Q: The target is the flavodoxin-like domain of the bifunctional cytochrome P450/NADPH–P450 reductase from Fusarium oxysporum.

Its sequence: MAIFYGSNSGTCEALANRLASDAPSHGFSATTVGPLDQAKQNLPEDRPVVIVTASYEGQPPSNAAHFIKWMEDLDGNDMEKVSYAVFACGHHDWVETFHRIPKLVDSTLEKRGGTRLVPMGSADAATSDMFSDFEAWEDIVL

The starting antibody Fv: VH: QVQLQESGPGLVKPSQTLSLTCSFSGFPLDDPYIGVGWIRQPSGKGLEWLAYIYLYDSKMYNPSLKSRLTISKDTSKNQVSLKITSVTAADTAVYFCARPETSTTDYWGQGTLVTVSS VL: DIQMTQSTSSLSASVGDRVTITCRASQRILNLLAWYQQKPGKAVKLLIYYANNLQSGVPSRFSGSGSGTDYTLTISSLQQEDFATYFCQQAFGDVWTFGQGTKLEIK

This is the structural model for those sequences.
Amino acid sequence: MAIFYGSNSGTCEALANRLASDAPSHGFSATTVGPLDQAKQNLPEDRPVVIVTASYEGQPPSNAAHFIKWMEDLDGNDMEKVSYAVFACGHHDWVETFHRIPKLVDSTLEKRGGTRLVPMGSADAATSDMFSDFEAWEDIVL
Amino acid sequence: QVQLQESGPGLVKPSQTLSLTCSFSGFPLDDPYIGVGWIRQPSGKGLEWLAYIYLYDSKMYNPSLKSRLTISKDTSKNQVSLKITSVTAADTAVYFCARPETSTTDYWGQGTLVTVSS
Amino acid sequence: DIQMTQSTSSLSASVGDRVTITCRASQRILNLLAWYQQKPGKAVKLLIYYANNLQSGVPSRFSGSGSGTDYTLTISSLQQEDFATYFCQQAFGDVWTFGQGTKLEIK
């Protein structure tokens, strides 16, 4: 399992690290956790890809900006060997600007032939417990 | 040596725009995990994050103040600026420039007092 | 927003005392919690990051503990220079929030 996070703050990184910590008890080797820009032109095809990312005013996190630009330039079935899942971090104010970046990642990977392992997870509202929403999604992914 | 220094007007009249500048040294803003931002503290009260900005213009604003805040950077000058529109007496505070790194704020400026008074 | 509560606003202690300061989050924050020291006329100083990691240059008498929603800063043997205001901050939410602060005063 390869886990990538897009975060200016520690939020998505903490959730990614929690997933990595939980994965061994479910039979996964979560051997890589890194910023989403490290996956630019380098999404693993031999193991599940999990992306935990956010939007900031509709823009990518600073450690995901190059990856998002690369995603926008993909063509055909470039991602046909990629199996993936996406979780959108953030509270409800960001939901109205759409989790634009997580949604872009999720839809683009599917459009380019990637296999969505589970529906995109997200936090429901600013007053919701984002970690509880993450745990429910994590239970499906693992 | 990392340093952050705030520059502000000291006194601002109600309804005007408060403009603050942070000049930083000892680091360029060239790491995606390092931001620069603004925290304030009204007299005898708690601390409040206002806004922060990162390398690729990624930004966060405190939602309760978002309609009045604008953060911007000039990386060639190692400066970050904050504007707060339509100020009231509730905006009287010490304003700190600070450097968030991932989940912590490891360096703070000394703060600058801004008083909103007629 | 994630609310951070420091139930004690002021604490009196003597040099040499063991002091604990508590901080409670309104939801789980995955140990994304920092402790800061504020003295008048000085820059705010980071003491503890990720709930229990000591920042470089901070004396070993400071320690952090806790998980979930409940976190504690401990000063094992209070020194004269430790009289200050201490506050916690969470960084799990999109909006970073602080506790109200605990002022540590000379008894």
């Amino acid at each position: 399992m390869a886990i990538f996070y897009g975060s200016n703050s520690g939020t998505c990184e903490a959730l990614a690290n929690r997933l990595a910590s939980d994965a061994p008890s479910h039979g996964f080797s979560a051997t890589t956790v890194g910023p989403l820009d490290q996956a630019k032109q380098n999404l693993p095809e031999d193991r599940p890809v999990v992306i935990v990312t956010a939007s900031y005013e509709g823009q990518p996190p600073s450690n995901a900006a190059h990856f998002i630009k690369w995603m926008e330039d993909l063509d055909g079935n470039d991602m046909e060997k990629v199996s993936y899942a996406v979780f959108a971090c953030g509270h409800h104010d960001w939901v109205e600007t759409f989790h634009r970046i997580p949604k872009l990642v999720d839809s683009t990977l599917e459009k380019r032939g990637g296999t969505r392992l589970v529906p995109m997870g997200s936090a429901d509202a600013a007053t919701s417990d984002m970690f509880s929403d993450f745990e429910a999604w994590e239970d499906i992914v693992l | 040596q990392v340093q952050l220094q705030e520059s502000g007007p000291g006194l601002v009249k109600p309804s005007q725009t408060l403009s603050l500048t942070c000049s930083f040294s000892g680091f360029p803003l060239d790491d995606p995990y390092i931001g620069v931002g603004w925290i304030r503290q009204p007299s005898g009260k708690g601390l409040e994050w206002l806004a922060y900005i990162y390398l690729y213009d990624s930004k966060m604003y405190n939602p309760s103040l978002k309609s009045r805040l604008t953060i911007s950077k000039d990386t060639s000058k190692n400066q970050v600026s904050l504007k707060i529109t339509s100020v009231t007496a509730a905006d009287t505070a010490v304003y700190f420039c600070a450097r968030p790194e991932t989940s912590t704020t490891d360096y703070w400026g000394q703060g600058t007092l801004v008083t909103v008074s007629s | 927003d994630i609310q951070m509560t420091q139930s004690t606003s002021s604490l009196s202690a003597s040099v040499g005392d063991r002091v604990t300061i508590t901080c409670r989050a309104s939801q789980r924050i995955l140990n994304l919690l920092a402790w800061y020291q504020q003295k008048p006329g000085k820059a705010v100083k980071l003491l503890i990051y990720y709930a229990n990691n000591l920042q470089s240059g901070v004396p070993s008498r400071f320690s952090g503990s806790g998980s979930g929603t409940d976190y504690t800063l401990t000063i094992s043997s209070l020194q004269q220079e430790d009289f200050a205001t201490y506050f916690c901050q969470q960084a799990f939410g999109d909006v970073w929030t602080f506790g109200q602060g605990t002022k540590l005063e000379i008894k």

Where do they meet?

A: On target loops around Asn8, Tyr56 and His91, and helices bearing Thr11, Leu15 and Phe131. All structures and binding effects here are computed and would need experiments to confirm them. Antibody residues are marked VH or VL and numbered sequentially along each chain.

Q: True or false: phenylalanine in place of VH Tyr54, histidine in place of VH Tyr56 and glycine in place of VH Thr102 would cost binding.

A: True, the predicted loss is large. VH Tyr54 originally rests against target Asn8, and VH Tyr56 against target Ser62, Ala65 and His66. The mutant cannot be placed reliably, so contacts cannot assign blame. The start remains the reference.

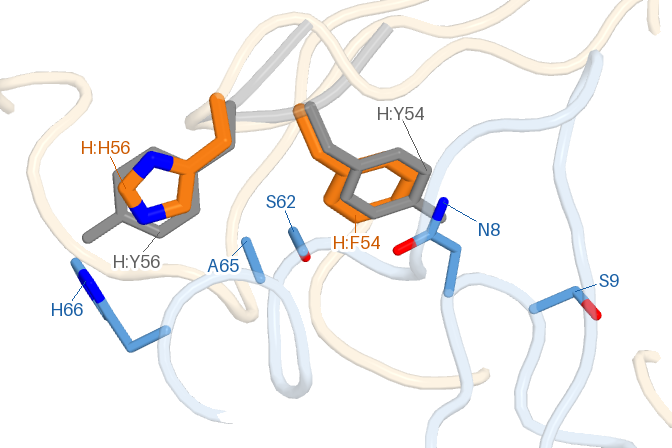
Mutations to VH Phe54 and His56 near target Asn8, Ser62 and His66, with old side chains gray, new ones orange and target residues blue. These views use one predicted model apiece and draw its polar contacts as dashes; the discussion ignores those that don't recur across predictions.

Q: Does aspartate in place of VH Tyr33 make a better binder?

A: No, it is predicted to be on par with the reference, which stays. Tyrosine lies against target Asn63, whereas the shorter aspartate only grazes it. New packing elsewhere, including VH Tyr61 against target Glu57, may compensate.

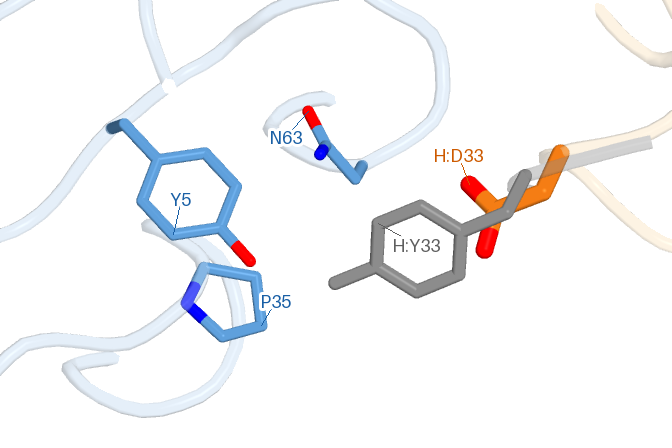
Aspartate in place of VH Tyr33, near target Tyr5, Pro35 and Asn63.

Q: What do glycine in place of VH Thr102 and serine in place of VL Ala91 do to affinity?

A: They reduce predicted affinity and are dropped. VH position 102 skims target Asn8 and Ser9 either way. VL Ser91 turns a faint contact with target Thr11 into a backbone hydrogen bond, but VL Phe92 loses target Phe131, possibly a greater cost.

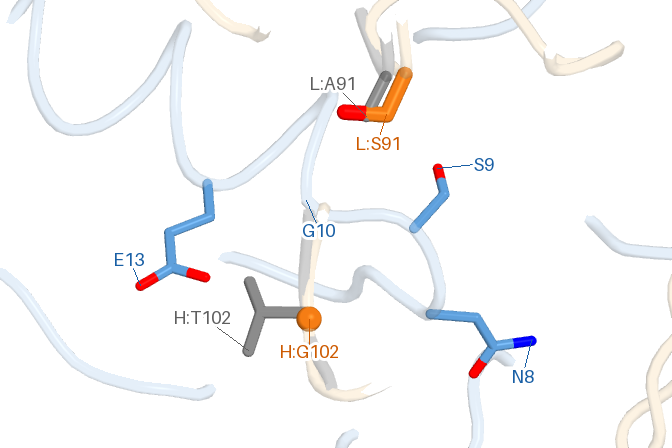
Mutations to VH Gly102 and VL Ser91, with target Asn8, Ser9 and Glu13.

Q: Does leucine in place of VH Met60 make a weaker binder?

A: Yes, it is predicted to be weaker, so methionine stays. It nestles against target Tyr56 and Trp94, while the mutant has no dependable pose. A flexible, unbranched chain may fit those rings better.

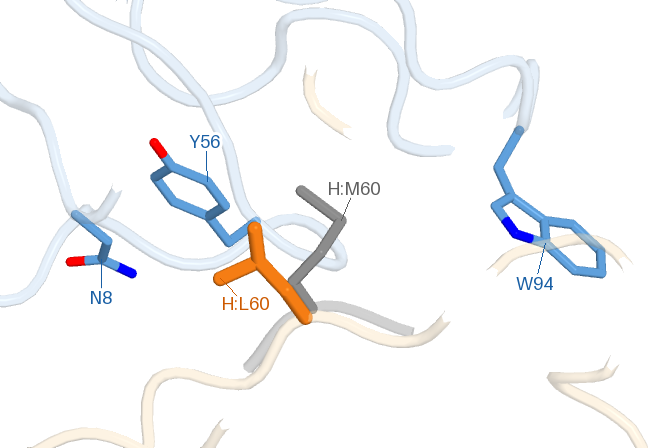
Leucine in place of VH Met60, with target Asn8, Tyr56 and Trp94.

Q: True or false: phenylalanine in place of VH Tyr54, alone, would cost binding.

A: False; it gains predicted binding and becomes the reference. Either ring meets target Asn8, but hydrogen bonds appear from VH Tyr33 to target Tyr5 and VH Tyr56 to target His66. Removing the hydroxyl may let neighbours settle differently.

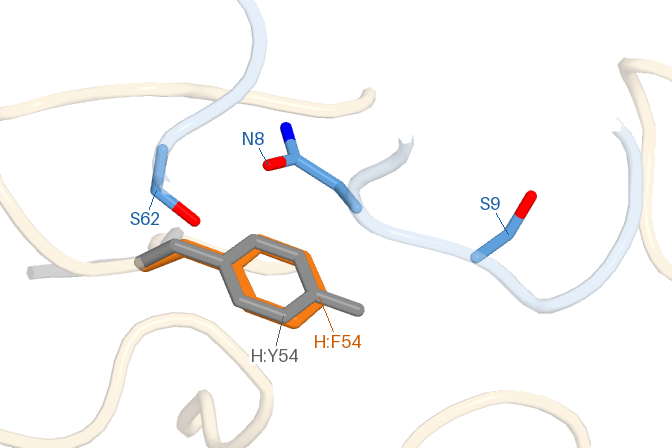
Phenylalanine in place of VH Tyr54, near target Asn8, Ser9 and Ser62.

Q: Is binding better with lysine in place of VH Ser58, leucine in place of VL Phe92 and glutamine in place of VL Trp96?

A: No, it is predicted to be far poorer. In the reference, which stands, VH Ser58 hydrogen-bonds to target Asn8, VL Phe92 covers target Leu15 and Phe131, and VL Trp96 meets target Ser9. No trustworthy mutant pose shows which change matters.

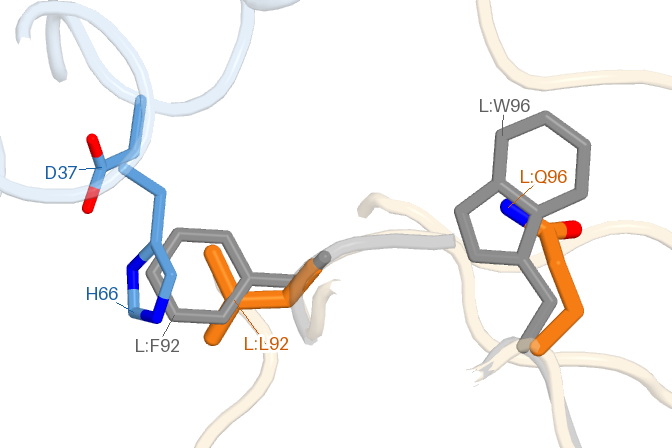
Mutations to VL Leu92 and Gln96, with the old binder overlaid on the new pose near target Asp37 and His66.

Q: How do leucine in place of VH Tyr33 and phenylalanine in place of VL Leu32 affect affinity?

A: Computed affinity falls sharply, and neither is kept. VH Tyr33 hydrogen-bonds to target Tyr5 and Asn63, which leucine's side chain cannot do. VL Leu32 touches target Ala14, where a ring might crowd. With the mutant's placement uncertain, both explanations are conjecture.

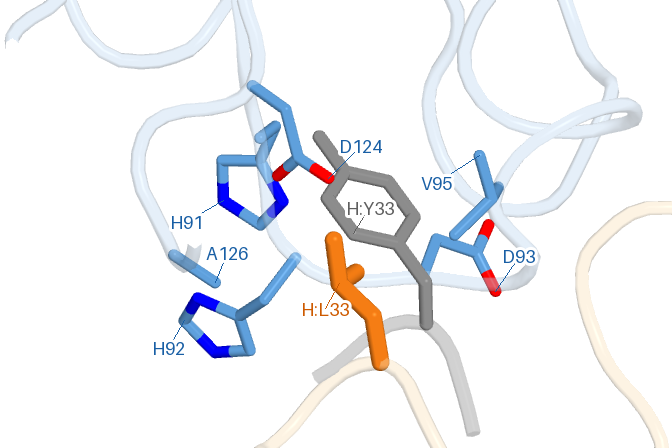
Leucine in place of VH Tyr33, with the old binder overlaid on the new pose near target His91, His92 and Asp93.

Q: Do aspartate in place of VH Tyr33, tyrosine in place of VH Phe54 and asparagine in place of VL Gly93 weaken binding?

A: No, predicted binding is far stronger, making this the reference. VH Asp33 gives up tyrosine's hydrogen bonds, and VH position 54 still meets target Asn8. Where glycine hardly reaches the target, VL Asn93 lies against target Ala125. VL Asp94 leaves target Gly90 and His91 to hydrogen-bond with target Ser9, Thr11 and Tyr56. Only the asparagine separates this from the earlier aspartate mutant, so it likely drives the gain, perhaps by repositioning its loop.

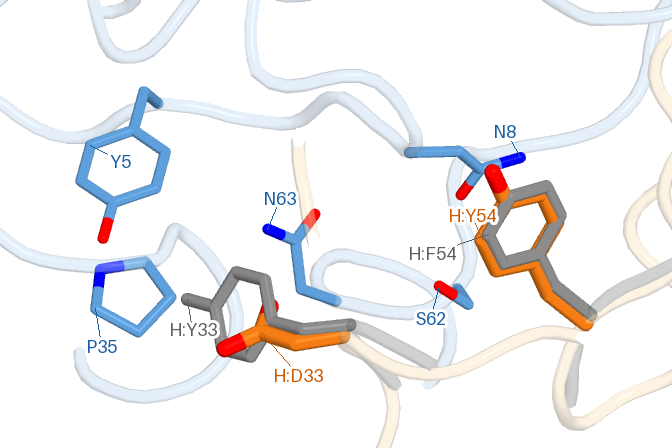
Mutations to VH Asp33 and Tyr54, near target Tyr5, Asn8 and Asn63.

Q: True or false: glycine in place of VH Thr102, alone, would cost binding.

A: False; predicted binding is retained, and the reference stands. Both residues merely brush the target. VH Ser103 gains a backbone hydrogen bond with target Ser9, perhaps offset by VL Asp94 losing its bond to target Tyr56.

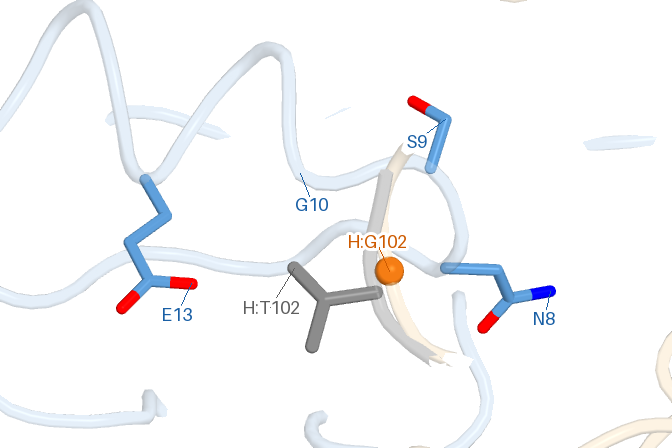
Glycine in place of VH Thr102, near target Asn8, Ser9 and Gly10.

Q: Does methionine in place of VL Leu30 improve on the reference?

A: No, they are modelled as comparable, so leucine stays. Methionine keeps target Phe131 while trading target Ala14 and Leu15 for Arg18. Either hydrophobic chain seems adequate.

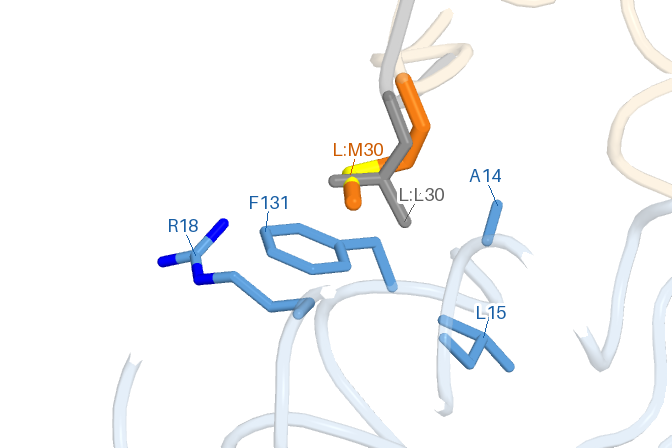
Methionine in place of VL Leu30, near target Ala14, Leu15, Arg18 and Phe131.

Q: What happens to affinity with asparagine in place of VL Ala91 and serine in place of VL Phe92?

A: Predicted affinity holds level; neither is adopted. Hydrogen bonding at VL position 91 shifts from target Thr11 to the backbone of target Ser9. VL Ser92 keeps target Phe131 but loses the ring's other packing, which new polar contacts may offset.

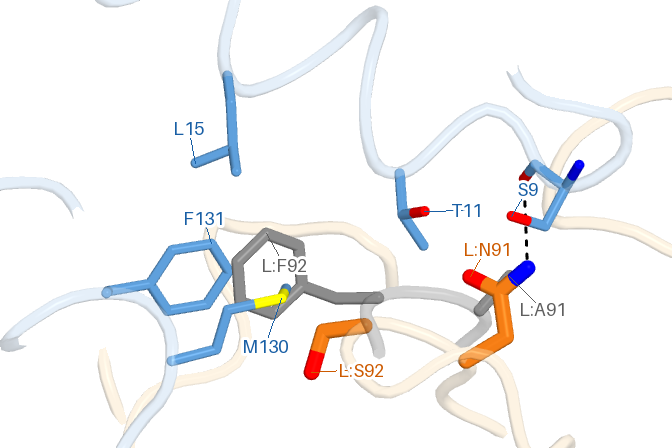
Mutations to VL Asn91 and Ser92, near target Ser9, Thr11 and Phe131.

Q: Is binding weaker with tyrosine in place of VH Asp33 and glutamine in place of VL Ala91?

A: Yes, far weaker in the predictions, so both are dropped. VH Tyr33 adds packing against target Pro35 and Asn63, and VL Gln91 adds a hydrogen bond to target Ser9. However, VH Tyr56 loses target Ser62 and His66, suggesting that the added bulk disturbs the wider fit.

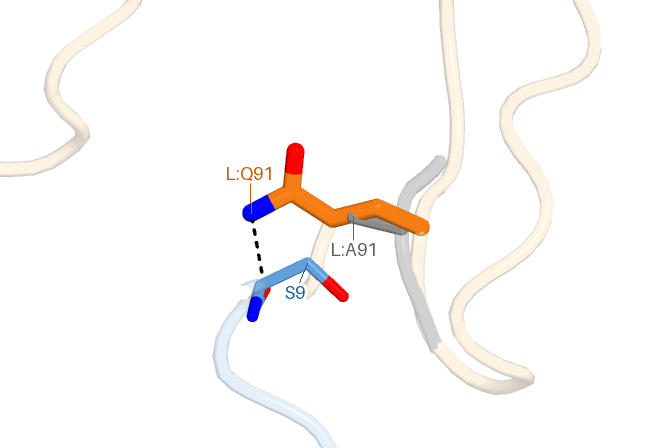
Glutamine in place of VL Ala91, beside target Ser9.

Q: True or false: glycine in place of VH Thr102 and isoleucine in place of VH Thr105 would cost binding.

A: False; computed binding is retained, and the reference stays. Contacts shift much as with glycine alone, and neither residue at VH position 105 steadily engages the target.

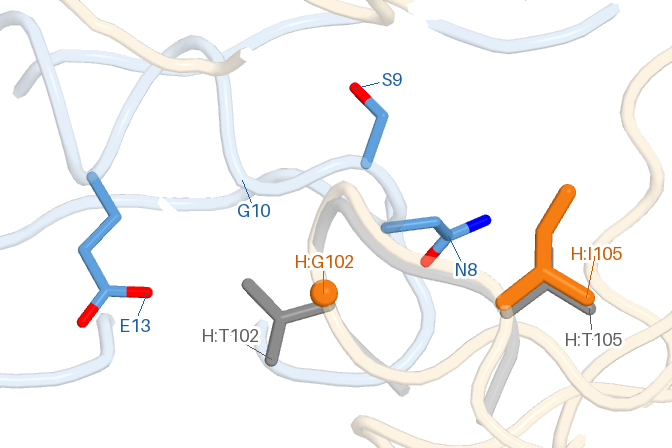
Mutations to VH Gly102 and Ile105, with target Asn8, Ser9 and Gly10.

Q: Do glycine in place of VH Thr102 and phenylalanine in place of VL Trp96 make a better binder?

A: Yes, it is predicted to bind better and becomes the reference. Phenylalanine meets target Ser9 as tryptophan does, and VH Ser103 again bonds to that residue's backbone. Glycine alone is neutral, so the smaller ring likely helps, at least in this pairing, though the contacts do not show why.

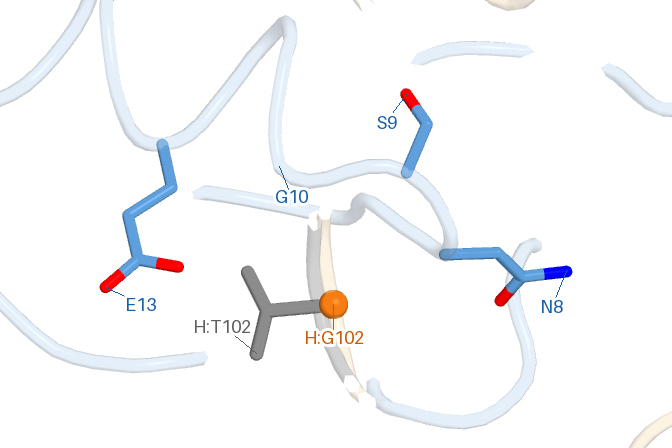
Glycine in place of VH Thr102, near target Asn8, Ser9 and Glu13.

Q: Which design is best overall?

A: That mutant, predicted to bind far better than the start. It carries VH Asp33 and Gly102 with VL Asn93 and Phe96.

Its sequence: VH: QVQLQESGPGLVKPSQTLSLTCSFSGFPLDDPDIGVGWIRQPSGKGLEWLAYIYLYDSKMYNPSLKSRLTISKDTSKNQVSLKITSVTAADTAVYFCARPEGSTTDYWGQGTLVTVSS VL: DIQMTQSTSSLSASVGDRVTITCRASQRILNLLAWYQQKPGKAVKLLIYYANNLQSGVPSRFSGSGSGTDYTLTISSLQQEDFATYFCQQAFNDVFTFGQGTKLEIK

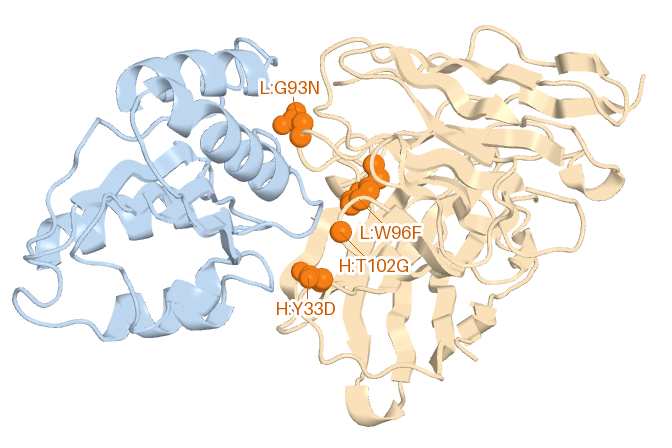
The whole complex, target pale blue and binder pale orange, with side chains that differ from the start as orange spheres.

Q: What does this target want from a binder?

A: The predictions favor polar VL Asn93 and Asp94, hydrogen-bonding around target Ser9, Thr11, Tyr56 and His91, with VL Phe96 against target Ser9. Hydrophobic VL Leu30 and Phe92 cover target Leu15 and Phe131, with some tolerance for change. Aromatic VH Tyr54 and Tyr56 meet target Asn8 and His66, while basic VH Lys66 and VL Arg28 pair with target Glu57 and Glu135.

They disfavor leucine at VH position 60 and, less certainly because other mutations accompany them, phenylalanine at VL position 32 and glutamine at VL position 91. An added hydrogen bond appears to be no bargain when packing elsewhere comes apart.